Side-chain changes in a minibinder against UPF0225 protein NCTC10485_02928

The target is UPF0225 protein NCTC10485_02928, from Actinomycetes.

Target sequence: MRSTDPCPCGNDSVFGHCCLPLHVGEHQAAGAEELMRARYSAYATGNPDYVWASWHPRTRPAQLDIDQGPQWLGLRIVDTVAGRPGDDQGEVEFIARHDEGVLHERSRFSVRAGRWFYVDGDLLP

Starting minibinder, 81 residues: GLLEVLRSGDKERFIRYIEEMARRYYDRGATYEEIAAELERQFEEVIEEEVRRHGYKMRVLLQASLAVAVEILSEAYRRRQ

Structure prediction before any mutation:
């Protein structure tokens, strides 16, 4: 993925001005939706370090292997509950398309020590 | 030191390191702000070294570990008040 390519997360911006600064640690997500988009882009670009680093330590799996995951083809944010700058919790419901189907999830996020983390989520039909 | 603890991957060792740091600085009269600043300084030194050796991925990973360390420190300090 080049920094001048469209960002995989679906924002109207290039990767270098959207998710890449979060992936390299130059910026922190301001809220739950921005973190969700950055995590999606990390899956789509094969960046396990960002996926791991942004996962809440209490819920993070012992092993993470995104190389065996599907090819991600698009993201649509369906709804959000809280998760704005200044909140300490939030939810993001999204549909992510991939080459074998779709993932529909309501993901939960929380703030610890001033940083947003992915906690867990509910798979939806 | 901190780098060795971080490289071990041992969560209990990491927690103990931060809690012992909190205890020592608290016993010497340091404020939470002073302890937190020292913790951040130690992490920045580790980040700089690890980025040189292993690239920018180490910055994002170690920044995440700092967030955990700050939470452990905050809890340990709160208990002593």
């Amino acid at each position: 993925m080049r920094s001048t390519d469209p960002c995989p997360c679906g924002n109207d911006s290039v990767f270098g001005h959207c998710c890449l600064p979060l992936h390299v640690g130059e910026h922190q997500a301001a809220g739950a939706e921005e973190l969700m988009r950055a995590r999606y882009s990390a899956y789509a670009t094969g960046n396990p370090d960002y996926v791991w680093a942004s996962w809440h330590p209490r819920t993070r799996p012992a092993q993470l292997d995104i190389d065996q995951g599907p090819q991600w083809l698009g993201l649509r944010i369906v709804d959000t509950v809280a998760g704005r700058p200044g909140d300490d919790q939030g939810e993001v419901e999204f549909i992510a398309r991939h080459d074998e189907g779709v993932l529909h999830e309501r993901s939960r996020f929380s703030v610890r020590a001033g940083r947003w983390f992915y906690v867990d989520g509910d798979l939806l039909p | 030191g901190l780098l060795e603890v971080l490289r071990s991957g041992d969560k209990e060792r990491f927690i103990r390191y931060i809690e012992e740091m909190a205890r020592r600085y608290y016993d010497r009269g340091a404020t939470y702000e002073e302890i937190a600043a020292e913790l951040e300084r130690q992490f920045e030194e580790v980040i700089e070294e690890e980025v040189r050796r292993h690239g920018y991925k180490m910055r994002v990973l170690l920044q995440a570990s700092l967030a955990v360390a700050v939470e452990i420190l905050s809890e340990a300090y709160r208990r002593r008040q």

All structures here are computed, and each verdict on binding is a prediction drawn from them rather than a measurement.

The first mutant, L61→Y + A64→Q, is expected to be a weaker binder than the start. On the binder's fourth helix, L61 lies against target D49 and W52, and A64 against target A53. With the larger, more polar pair, the binder cannot be placed reliably. Crowding is plausible, though either change could be responsible. The start remains the working design.

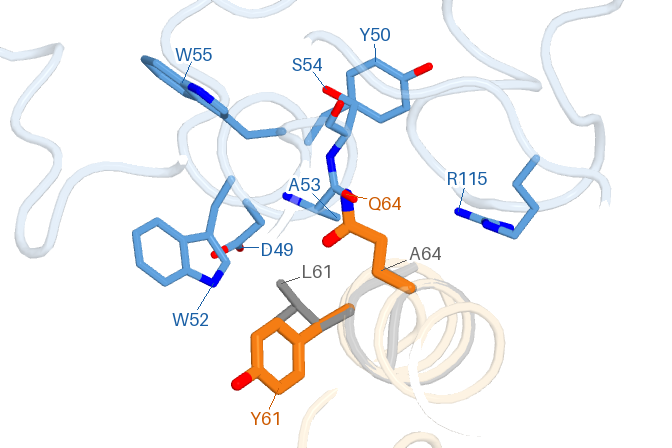
L61→Y + A64→Q laid onto the earlier pose, with old side chains gray, new ones orange, and target residues, including D49, W52 and A53, blue. These views use one predicted model apiece and draw its polar contacts as dashes; the description keeps to bonds found in a majority of the models.

V70→Y is predicted to destabilize the complex. Farther along the same helix, V70 makes a nonpolar contact with target A113, and the tyrosine mutant has no dependable pose. A long phenolic ring may fit poorly where a compact, branched side chain sits, so valine stays.

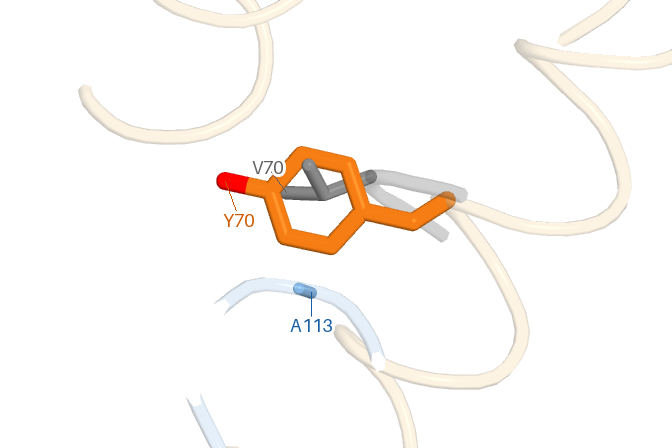
V70→Y beside target A113.

With V68→M, the design is expected to bind more weakly. V68, also on helix 4, rests against target P57, while the mutant's position on the target is uncertain. Methionine is hydrophobic too, but longer and more flexible, which suggests that hydrophobicity alone is not enough here.

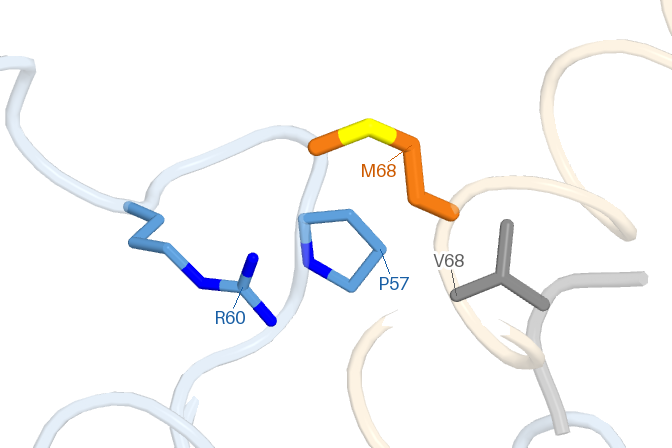
V68→M with target P57 and R60.

R59→L gives a mutant expected to be a weaker binder. R59 on helix 4 only grazes target V24 and G25, yet with leucine the model finds no convincing arrangement of the two chains. Such light contacts do not explain the loss.

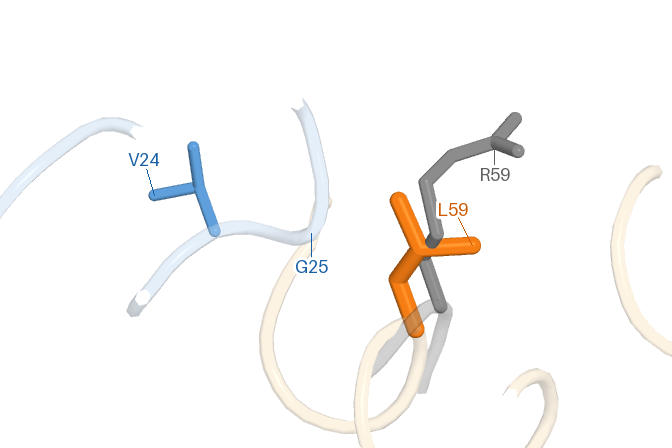
R59→L next to target V24 and G25.

The prediction for A67→M is a less stable complex. The methyl group of binder A67 meets the ring of target F117, on a strand, and the methionine mutant does not dock convincingly. Methionine often pairs well with aromatic rings, but the helix probably comes too close here to leave it room.

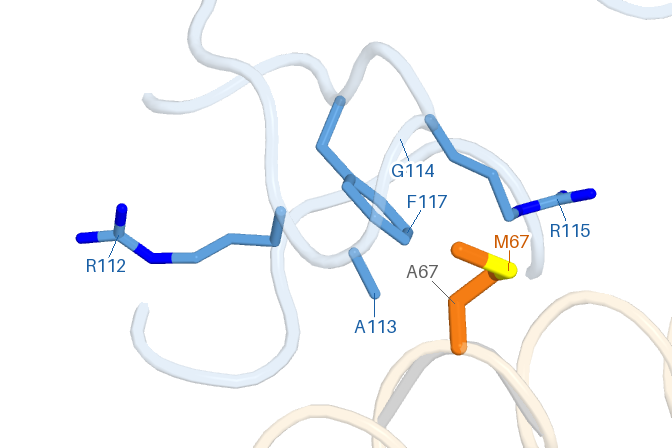
A67→M laid onto the earlier pose, near target R112, R115 and F117.

Y56→F is predicted to leave the stability of the complex about the same. Y56 on helix 4 brushes target V24, and phenylalanine makes no persistent target contact. Neither the hydroxyl nor that light touch seems to matter much in this setting. The working design keeps tyrosine.

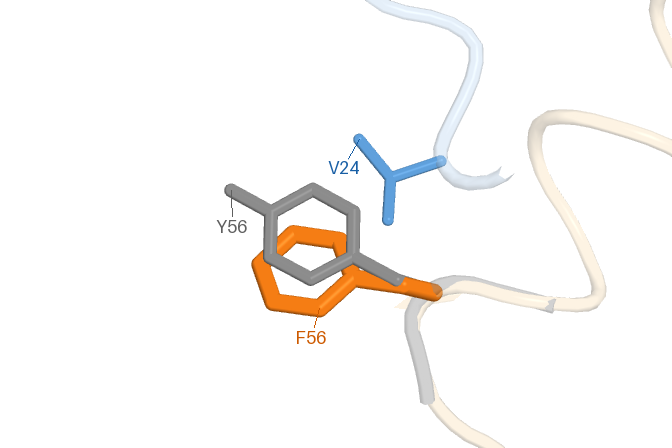
Y56→F beside target V24.

The V68→D mutant is expected to be a weaker binder and is set aside. It trades the valine against target P57 for a short, charged side chain, and no trustworthy pose results. A carboxylate is costly to strip of water, and a proline ring offers it no hydrogen bond, which may account for the loss in this sequence.

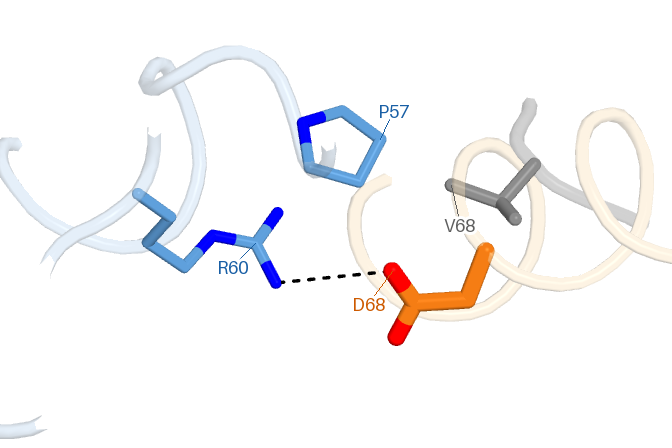
V68→D with target P57 and R60.

Together, L61→F + E71→D are predicted to destabilize the complex. Binder L61 contacts target D49 and W52, while binder E71 lies along target R112 and forms a salt bridge with it. The mutant cannot be positioned with confidence. Phenylalanine adds a rigid ring and aspartate shortens the acid's reach by a methylene, and either could spoil the fit.

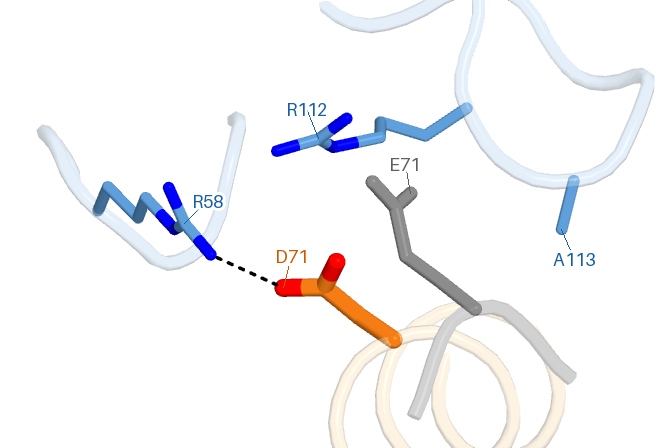
E71→D with target R58, R112 and A113.

R59→M is expected to weaken binding. As with leucine, the arginine's glancing contact with target V24 and G25 gives way to an uncertain pose. Both a branched and an unbranched hydrophobic replacement fare worse, so the charge or polarity of binder R59 may matter, although its contacts do not show how.

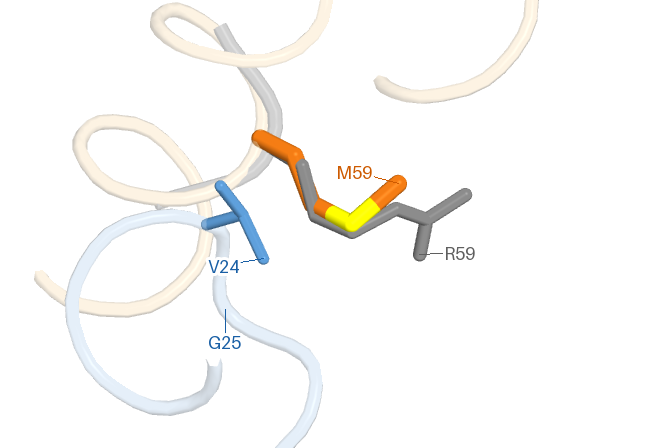
R59→M laid onto the earlier pose, by target V24 and G25.

For K57→Y, the prediction is a destabilized complex. K57 on helix 4 lightly touches target D49, and the tyrosine mutant has no well-defined placement. No salt bridge is modelled for the lysine, but a neutral ring may forfeit a looser attraction to that acid. The working design is still the starting sequence.

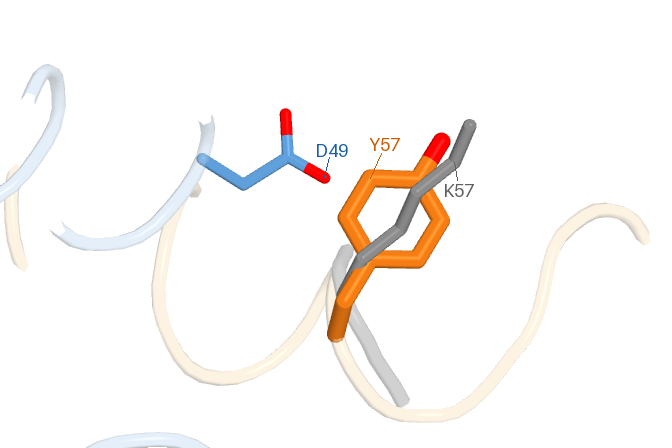
K57→Y laid onto the earlier pose, beside target D49.

A36→R is predicted to stabilize the complex. This position is on the binder's third helix, away from the main row of contacts. Alanine makes no lasting contact with the target, whereas arginine just reaches target A113. That touch hardly explains the gain, and an effect on the binder's own fold or surface charge is possible. R36 enters the working design.

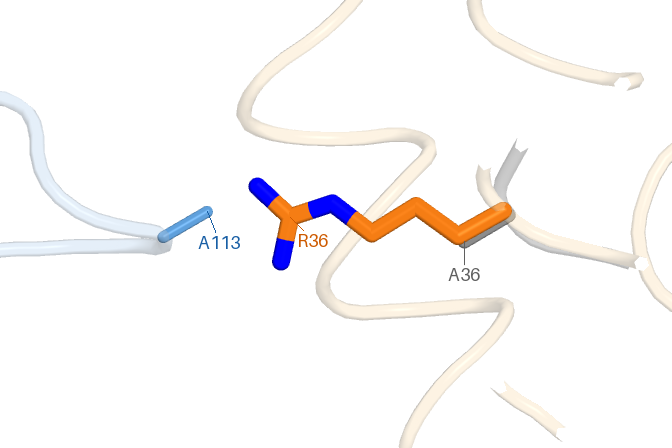
A36→R near target A113.

On that background, A64→Q is expected to make a much weaker binder. Binder A64 sits against target A53, and with glutamine the model cannot settle on a pose. Facing alanines let helices approach closely, so a longer polar side chain probably has nowhere to go. This change alone could explain the earlier loss with L61→Y, though it does not show that the tyrosine is harmless.

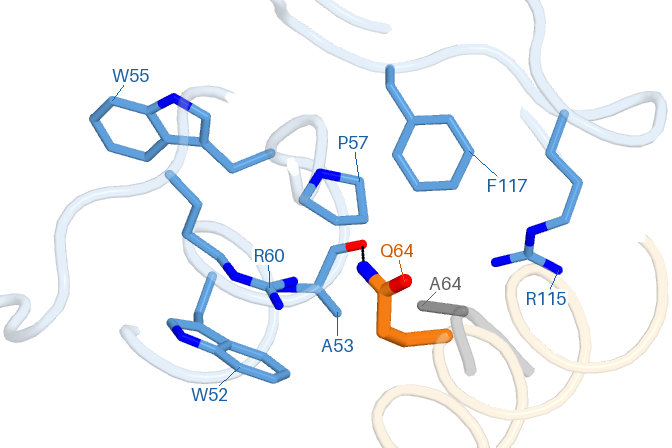
A64→Q among target residues including W52, A53, W55 and F117.

R36→M + L61→I is predicted to destabilize the complex. Methionine loses the arginine's light touch on target A113. L61 contacts only target D49 in the current working design, whereas isoleucine contacts target W52 as well, so extra contact need not mean a better design. Losing R36 may be the cost, but the two changes cannot be separated, and neither is kept.

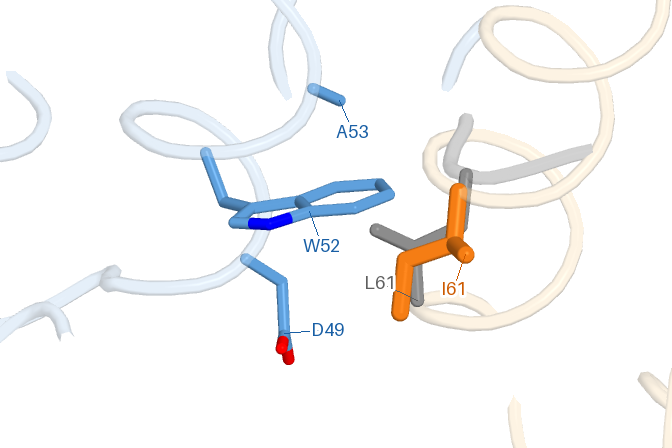
L61→I with target D49, W52 and A53.

The mutant V70→M + E71→Q is expected to be a far weaker binder. It alters both the valine against target A113 and the glutamate paired with target R112, and no reliable pose remains. Glutamine has nearly the shape of glutamate but cannot form a salt bridge. That is a likely cost, to which the longer methionine may add.

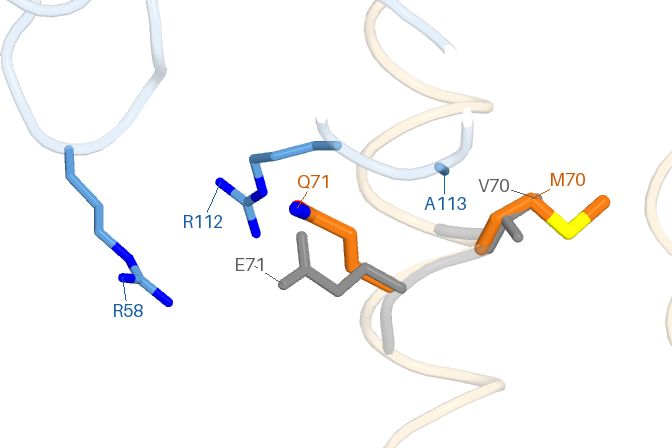
V70→M + E71→Q laid onto the earlier pose, with target R58, R112 and A113.

K57→A + A67→L is predicted to destabilize the complex greatly. In the working design, K57 now lies against target D49, and A67 against target R115 and F117. The mutant's placement is unresolved. Leucine may crowd the site, as suggested for methionine, while alanine at 57 removes both reach and charge beside an acid. Their shares of the loss are unknown.

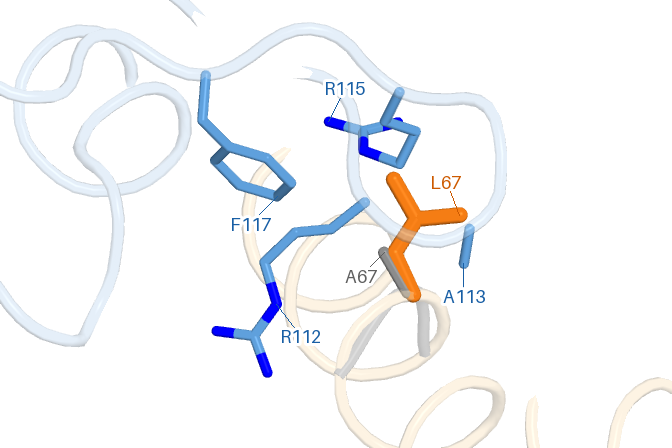
A67→L laid onto the earlier pose, near target R112, R115 and F117.

With S65→V, the design is expected to be a stronger binder. S65 on helix 4 has no consistent target contact, and valine lightly touches target W52. A nonpolar side chain is a reasonable neighbor for an indole ring, but the contact is so slight that better packing within the binder may also contribute. V65 joins R36 in the working design.

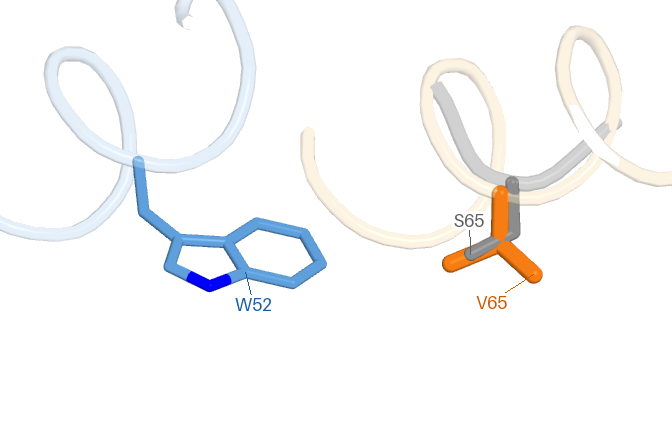
S65→V beside target W52.

For Q63→D + E71→A, a large destabilization is predicted. Binder Q63 hydrogen-bonds to the backbone of target G25 and to target Q28. Binder E71 has its salt bridge to target R112 and here also a hydrogen bond to the backbone of target A113. The mutant yields no credible pose. Aspartate is shorter than glutamine and lacks its amide donor, and alanine removes the glutamate's acid, so either polar anchor, or both, may be failing.

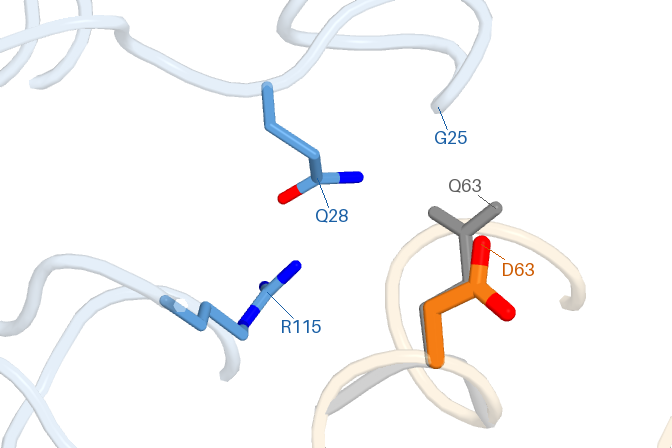
Q63→D laid onto the earlier pose, with target G25, Q28 and R115.

The mutant V68→D + V70→I is expected to be a much stronger binder. Where V68 rests on target P57, D68 instead forms a salt bridge with target R112, already the partner of binder E71. I70 keeps the contact with target A113, adding a carbon while retaining valine's branching. Both changes are carried forward. V68→D alone is unfavorable in the starting sequence, so the acid's value may depend on I70, R36 or V65, or isoleucine may supply much of the gain. No mutant distinguishes these readings.

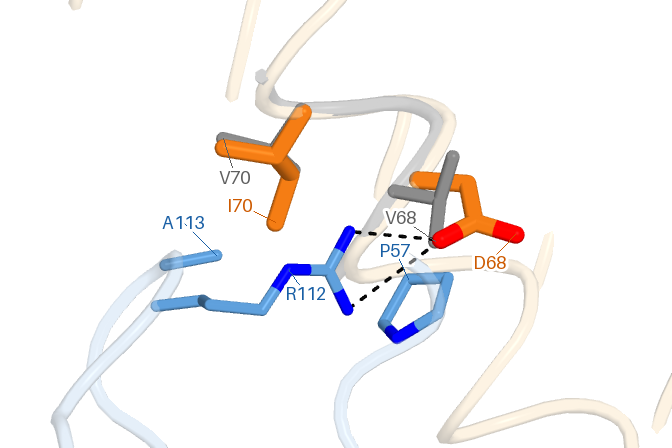
V68→D + V70→I with target P57, R112 and A113.

A67→V + E71→D is predicted to destabilize the complex. Valine extends the alanine's contact with target F117 to target R112 and R115. Aspartate keeps the salt bridge to target R112 but loses the glutamate's packing along that side chain. The valine may crowd its neighbors, or the shorter acid may fit less well, and the pair is dropped.

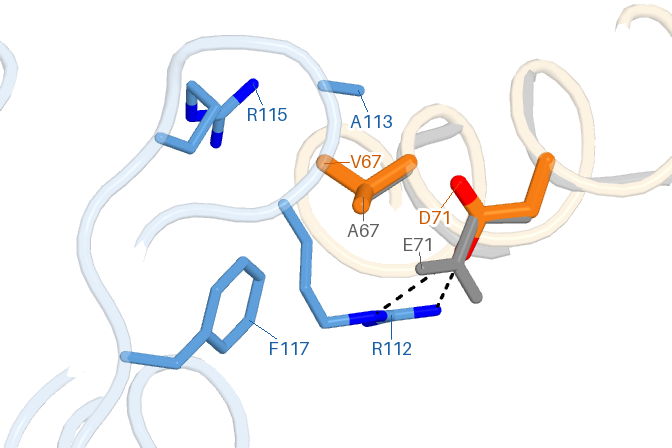
A67→V + E71→D with target R112, A113, R115 and F117.

The best design overall carries A36→R + S65→V + V68→D + V70→I. It is expected to be a much stronger binder than the start, and its interface is modelled with confidence.

Final sequence: GLLEVLRSGDKERFIRYIEEMARRYYDRGATYEEIRAELERQFEEVIEEEVRRHGYKMRVLLQAVLADAIEILSEAYRRRQ

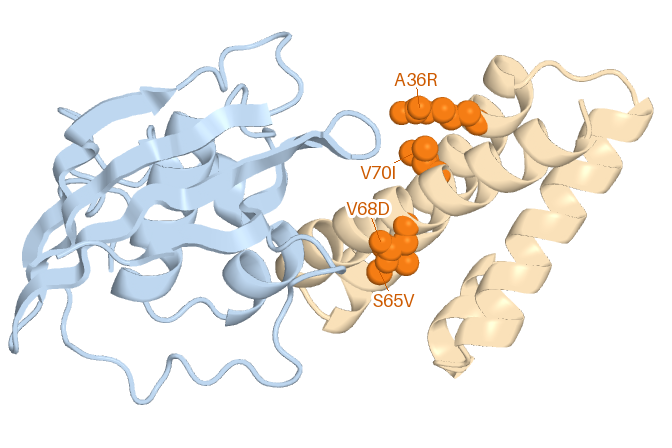
The whole final complex, with the target pale blue, the binder pale orange and the side chains that differ from the start as orange spheres.

Against this target, the predictions favor an interface carried by the binder's fourth helix, with small residues at its center. A64 faces target A53 and A67 faces target F117, and every mutant that enlarges either is predicted to bind more weakly. Medium-sized aliphatic residues flank them: V60 on target Y50, L61 on target D49 and W52, and I70 on target A113.

Around that core, the predictions favor polar side chains with the reach and charge to match their partners. Binder Q63 hydrogen-bonds to the target loop at G25 and Q28, K57 lies against target D49, and E71 both packs along and pairs with target R112. D68 shares that arginine, but is favored only in the design that also has I70, R36 and V65. The last two are each favored despite scant target contact. At the edge, arginine is preferred at binder position 59, by target G25, while position 56, by target V24, takes tyrosine or phenylalanine about equally in the starting sequence.

The predictions argue against bulk at binder positions 64 and 67, tyrosine at 57 or 70, methionine at 68, and leucine or methionine at 59. Replacing L61 or Q63, or shortening or neutralizing E71, also looks unfavorable, though less certainly, because those changes appear only in pairs.